The starting design is a 63-residue minibinder that lays its first and third helices against a mostly helical surface of a DUF892 family protein from Halomonas.

Target sequence: MSHPHSPALPAALLPDELLALASDQERQEMGHYRRLAFGFLPFGRGISRLMATLGIECERRLGDIHRQARDLAAGASASESSAGPDRAGRAGSGKTICLITGRGQALAVLKHAEAWAEYAVRVAMHLQEVNATPCLQPLLLGLLAQKQAERHILAELVTAYDGQEAEDARLASRDWPRGWLAGARRLPGQPSG

Starting binder sequence: PSDEEIGEMAVDIIESLMLNVKDKDELEAELTELKKEVKSKADSNNYAVKQALFIIKGVLDAN

Computed backbone of the complex, before any changes:
């Protein structure tokens, strides 16, 4: 449950550290959504495209954060390229592809994504609360608002699939009238399709 | 073809590659080529193209 945002990151006071934390969070989220967009293809294109959309929004927020960092550096001097550009994009042959094919698996993955989105909201809330640099506040509040919207979207997906799973369980445990299922199997001319 | 159509076609190709390519290294190579084709044929500003490229990156990163 606890994330390693240790006291070794006193980002609450320093603008460069705040922006680095925000950037790291967006890169982690983008990687998660990128993998989910691929993984959901066999299960449902709608969910796959939604994950891709959420990831593209992470890319946009990364761009906004980098522009803010450049604007601050322009006021101070010196361009700087921080390390860690594509650590998550490590290349490797023989990669294992993880695909989502069943409703139970999909629900579990969506619940995990919702939990990550809730964590991302808490991080964004913390960053804007501890920010001591007024010119960053519009960016940080914008990030928070977008993360809240993403959490809401994922919560709605979880609720939709959780409710459908609960409905399926209710149907499976339903006390059917005697002979109903047997009669249905014996109906002549049972339509195909 | 419109950028929307190119994006949709790319998603169809990704899905077909997943179903027909058994060697994961070959899948990666085919998706790398698909990525180049999509970039060369469409304005990257279109959401359908962006979504297709994002999904391709997801496959390449999935391991």

On the binder's first helix, E8 forms a salt bridge with target R49, D12 and E15 pair with target R45, and M18 rests against a nonpolar patch around target F38 and L41. On the third helix, F54 settles among target M30, Y33, R34, A52, G55, I56 and E59, while binder I55 and V59 lean on F38. All structures and outcomes here come from computation, and no affinity has been measured.

The first candidate swaps K to R at position 57, on the third helix, where the lysine lies against target R34, one positive charge beside another. The result is a predicted loss. No reliable pose emerges, but arginine keeps the charge and spreads it over a larger group, which may be harder to accommodate next to R34.

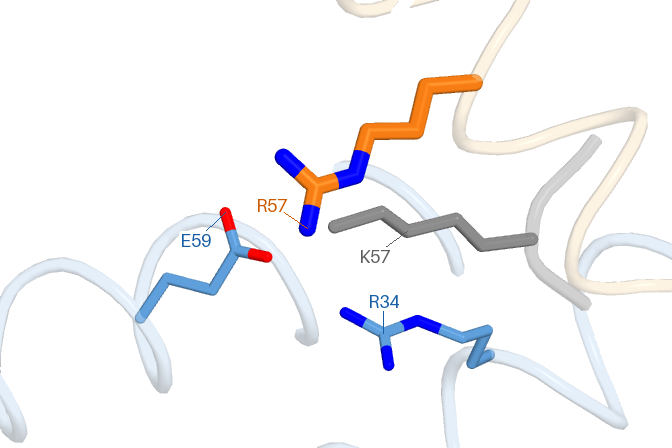
K to R at position 57 is laid onto the earlier pose, with the old side chain gray, the new one orange, and target R34 and E59 blue. Here and below, any dashes link polar atoms that lie close in one sampled model; the discussion ignores those that don't recur across predictions.

Further along that helix, V59 touches the ring of target F38. With V to M at position 59, the modelled interaction gets weaker. The binder's placement becomes uncertain, so it is only an inference that the longer, more flexible methionine fits poorly where compact valine sits.

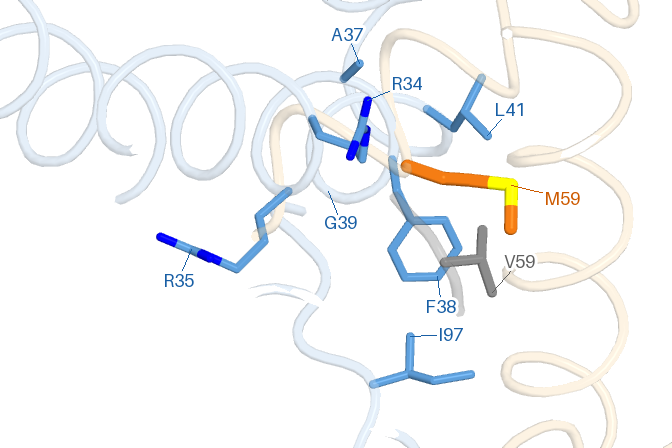
V to M at position 59 is overlaid on the earlier pose, among target residues including A37, F38, L41 and I97.

Near the end of the third helix, A62 has no lasting contact with the target. Swapping A to M at position 62 leaves predicted binding about the same. The pose shifts and the methionine only grazes target F38, apparently burying too little surface to matter. The alanine stays.

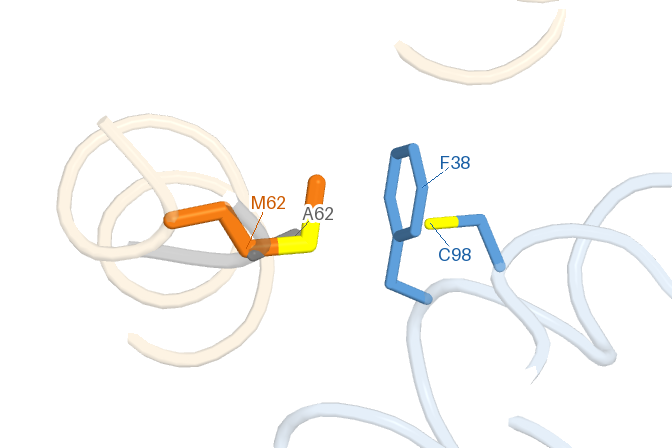
A to M at position 62 appears near target F38 and C98, with the old binder laid onto the new pose.

The swap of E to T at position 28 falls on the second helix, where the glutamate makes no consistent contact. The candidate ranks about level and is set aside. Threonine is just as uninvolved, and a new backbone hydrogen bond between binder F54 and target R34 brings no evident benefit.

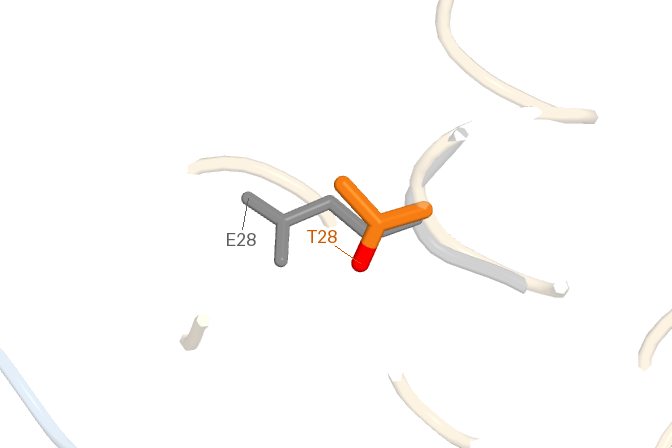
E to T at position 28 is shown with the old binder on the new pose and no target residue near enough to draw.

The next candidate combines V to D at position 11, where the first helix meets target R45, with I to L at position 55, beside target F38. It ranks worse and yields no dependable pose. Aspartate removes nonpolar surface and leucine moves a branch point; either could disturb packing, and their effects cannot be separated.

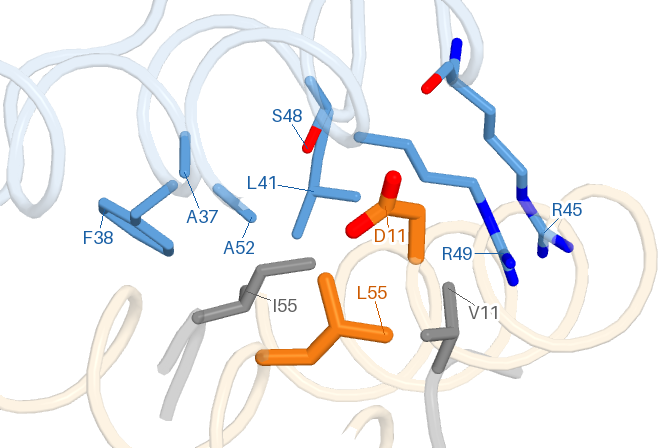
V to D at position 11 and I to L at position 55 are overlaid on the earlier pose near target F38, L41, R45, R49 and A52.

Another candidate changes V to L at position 59, replacing the valine that rests on target F38. It is expected to be a weaker binder, and how it docks is unclear. Leucine and methionine are both nonpolar and both reach further than valine, which suggests that room here is limited.

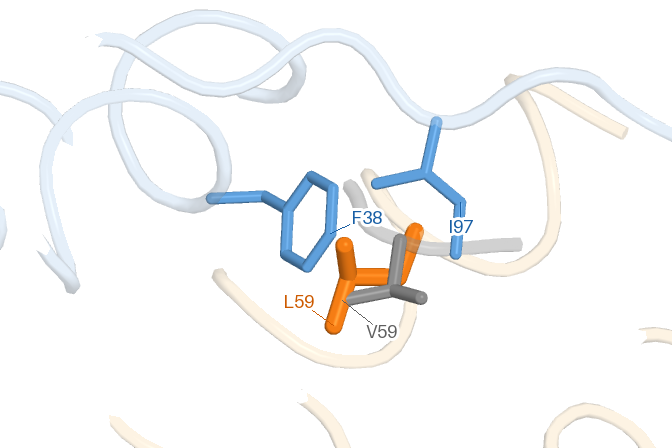
V to L at position 59 is set on the earlier pose beside target F38 and I97.

The isoleucine that also rests on target F38 is exchanged in the swap of I to S at position 55. Predicted binding is weaker. There is no trustworthy pose to inspect, but a small polar serine would probably leave the aromatic ring less well covered.

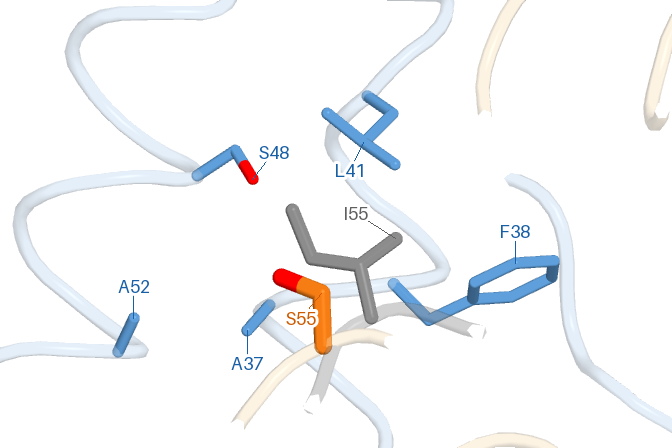
I to S at position 55 is shown with target A37, F38, L41, S48 and A52.

Still on the starting sequence, K to D at position 57 replaces the lysine lying against target R34. This brings a predicted gain, and the candidate becomes the working design. Aspartate keeps contact with R34, and binder E15 picks up a contact with target L41. No salt bridge appears at position 57, so relief of charge repulsion is the likelier explanation.

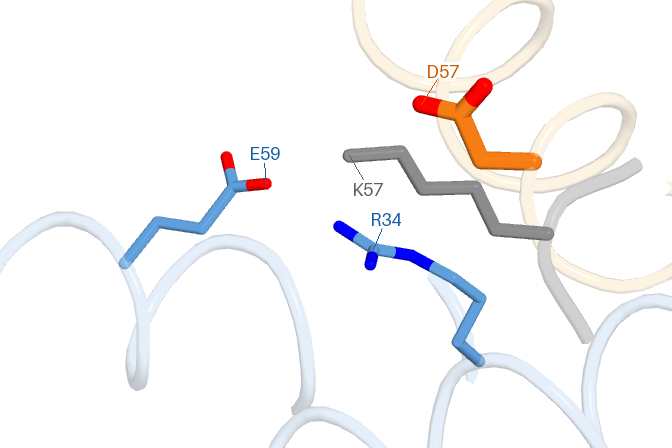
K to D at position 57 is shown beside target R34 and E59.

In the working design, V11 touches target L41 and R45. With V to I at position 11, the modelled interaction gets stronger, and the swap is carried forward. Isoleucine lies against target R45 and R49, while binder A62 now meets target I97. Arginine has a nonpolar stem beneath its charged tip, and the added carbon plausibly helps the side chain span both stems.

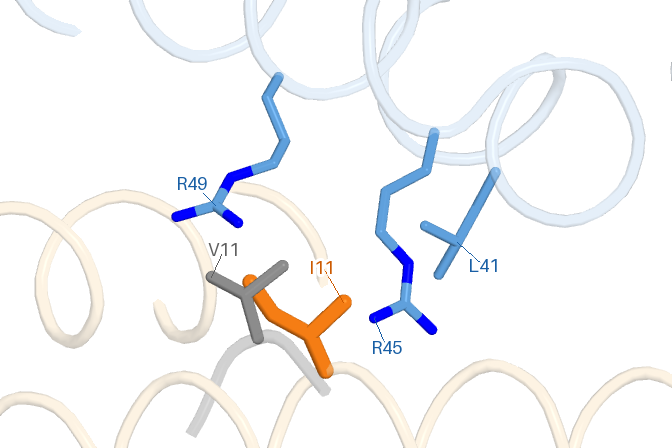
V to I at position 11 is shown with target L41, R45 and R49.

The swap of F to W at position 54 alters the ring enclosed by target M30, Y33, R34, A37, A52, G55, I56 and E59. A large predicted loss follows. Tryptophan retains only R34, A52, G55 and I56; elsewhere, binder I11 loses target R49 and binder Q51 loses target A52. The larger ring seems unable to seat fully in the pocket.

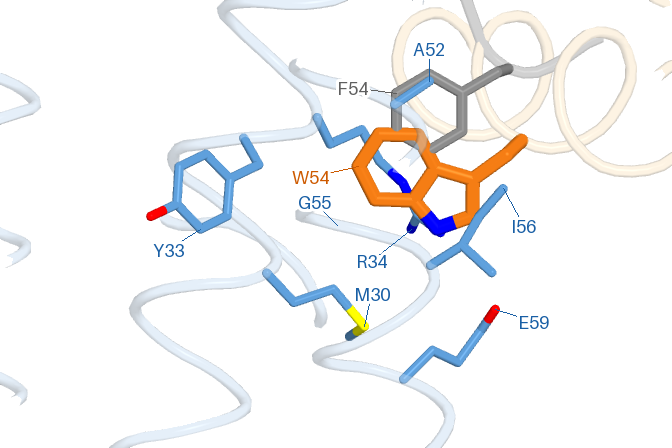
F to W at position 54 is shown among target M30, Y33, R34, A52, G55, I56 and E59.

Next comes D to Y at position 57, where aspartate contacts target R34. Predicted binding is essentially unchanged, and the working design keeps D57. Tyrosine merely brushes R34. That a neutral residue does about as well as an acid supports the idea that the absence of positive charge is what counts here.

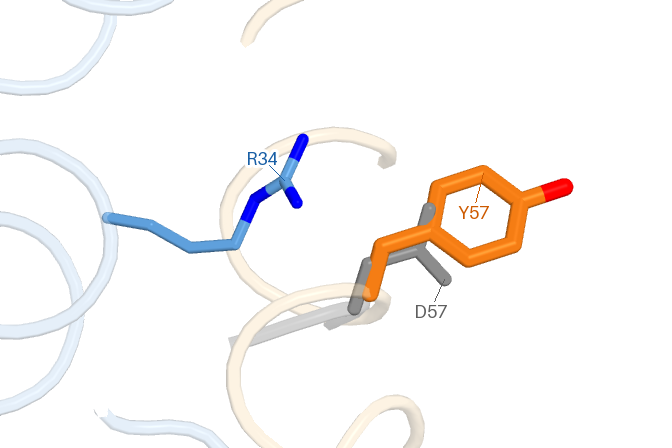
D to Y at position 57 appears beside target R34, with the old binder laid onto the new pose.

Two first-helix swaps come together: I to Y at position 11, which lies on target R45 and R49, and E to D at position 15, which touches target L41 and P42 and forms a salt bridge with R45. The candidate ranks far worse. Tyrosine contacts L41 and both arginines and hydrogen bonds to target S48, but aspartate hardly reaches L41 or R45, and the salt bridge is gone. Binder M18 also loses P42, and binder A62 loses target I97. The shorter acid is a plausible cause, although the bulk of tyrosine may contribute.

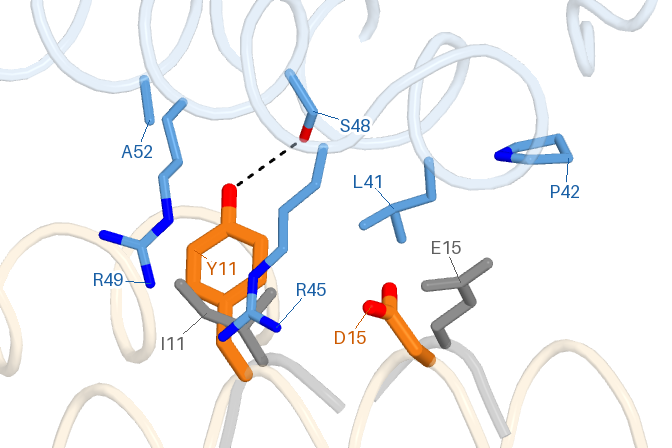
I to Y at position 11 and E to D at position 15 are shown with target L41, P42, R45, S48, R49 and A52.

With F to I at position 54, a branched aliphatic group replaces the ring in the pocket lined by target M30, Y33 and their neighbours. Predicted binding is weaker. Isoleucine reaches only target R34, A52 and I56, and the pose shifts: binder I14 gains target F38, while binder I11, Y47 and A62 part from target R49, T53 and I97, respectively. The smaller side chain probably leaves the pocket underfilled.

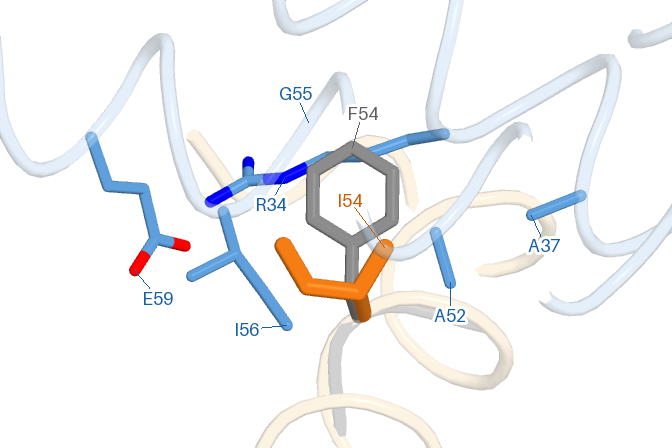
F to I at position 54 appears among target R34, A37, A52, G55, I56 and E59, with the old binder on the new pose.

Another pairing joins Y to E at position 47, where the third-helix tyrosine lies on target T53 and I56, with N to L at position 63, the terminal residue, which has no stable contact. The predicted gain is large, and both swaps enter the working design. Glutamate hydrogen bonds to T53, leucine finds no regular partner, and binder I55 gains target A52. Meanwhile, binder M18 loses target P42, Q51 loses a hydrogen bond to the backbone of target R49, and D61 loses its salt bridge with target R34. Another acid may suit this arginine-rich surface, but the contacts do not explain so large a gain, and neither swap can be credited alone.

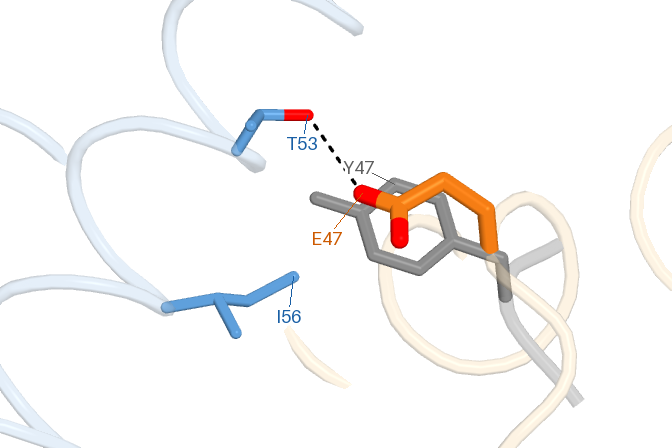
Y to E at position 47 is shown with target T53 and I56.

The swap of A to L at position 62 enlarges a residue that now sits against target I97. The modelled interaction gets much weaker. Leucine touches target F38, K95 and I97, and the salt bridge from binder D61 to target R34 returns, so the contacts alone do not account for the loss. Branched leucine may crowd a spot where flexible methionine, in the starting background, could move aside.

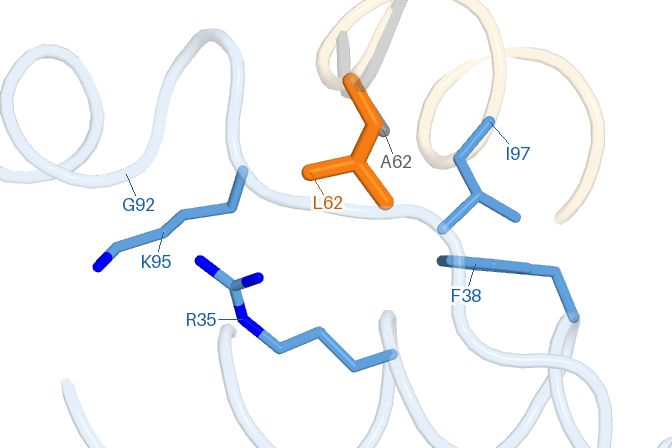
A to L at position 62 appears near target R35, F38, G92, K95 and I97, with the old binder on the new pose.

In the swap of F to V at position 54, valine takes the place of the ring nestled between the target helices bearing Y33 and I56. This candidate is expected to be a far weaker binder. It has no well-defined pose, but valine is smaller even than isoleucine and presumably leaves more of the pocket empty.

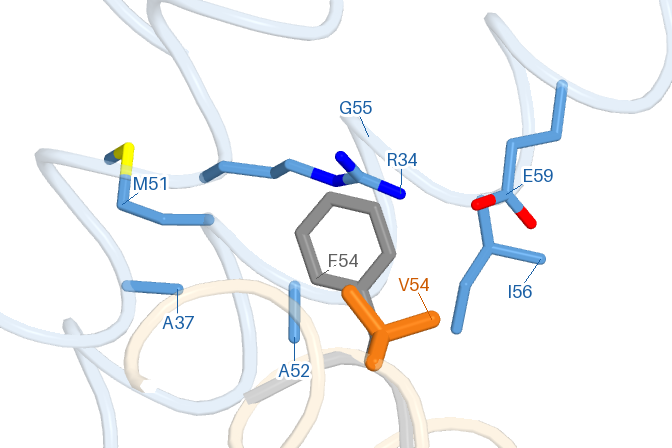
F to V at position 54 is overlaid on the earlier pose among target R34, A37, M51, A52, G55, I56 and E59.

The best design of the series carries V to I at position 11, Y to E at position 47, K to D at position 57 and N to L at position 63. It ranks far better than the start, and its interface is predicted with confidence.

Final binder sequence: PSDEEIGEMAIDIIESLMLNVKDKDELEAELTELKKEVKSKADSNNEAVKQALFIIDGVLDAL

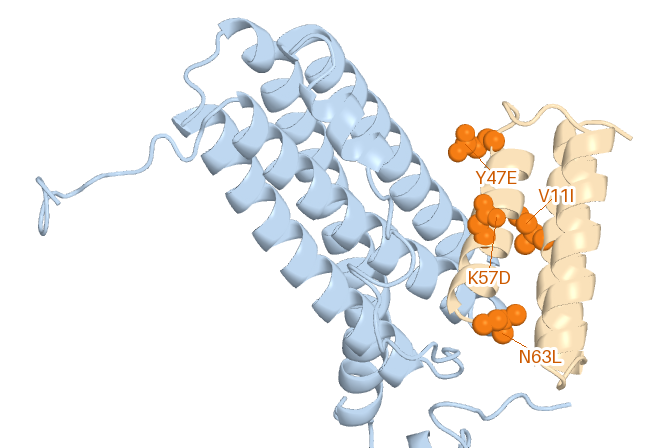
The whole final complex is shown with the target pale blue, the binder pale orange and the side chains that differ from the start as orange spheres.

Against this target, the predictions favor a third helix anchored by phenylalanine at binder position 54, where tryptophan, isoleucine and valine all rank worse. Around target F38 they favor closely sized nonpolar residues: isoleucine at binder position 55, valine at 59 and alanine at 62, the last resting on target I97. On the first helix, they favor isoleucine at 11 across the stems of target R45 and R49, with acids at 4, 8, 12 and 15 pairing with the charged tips in the model. Position 57 does best acidic or neutral, and glutamate at 47 with leucine at 63 is favored as a pair. The predictions argue against positive charge beside target R34, serine at 55, longer side chains at 59, leucine at 62, and a bulky residue at 11 combined with a shortened acid at 15.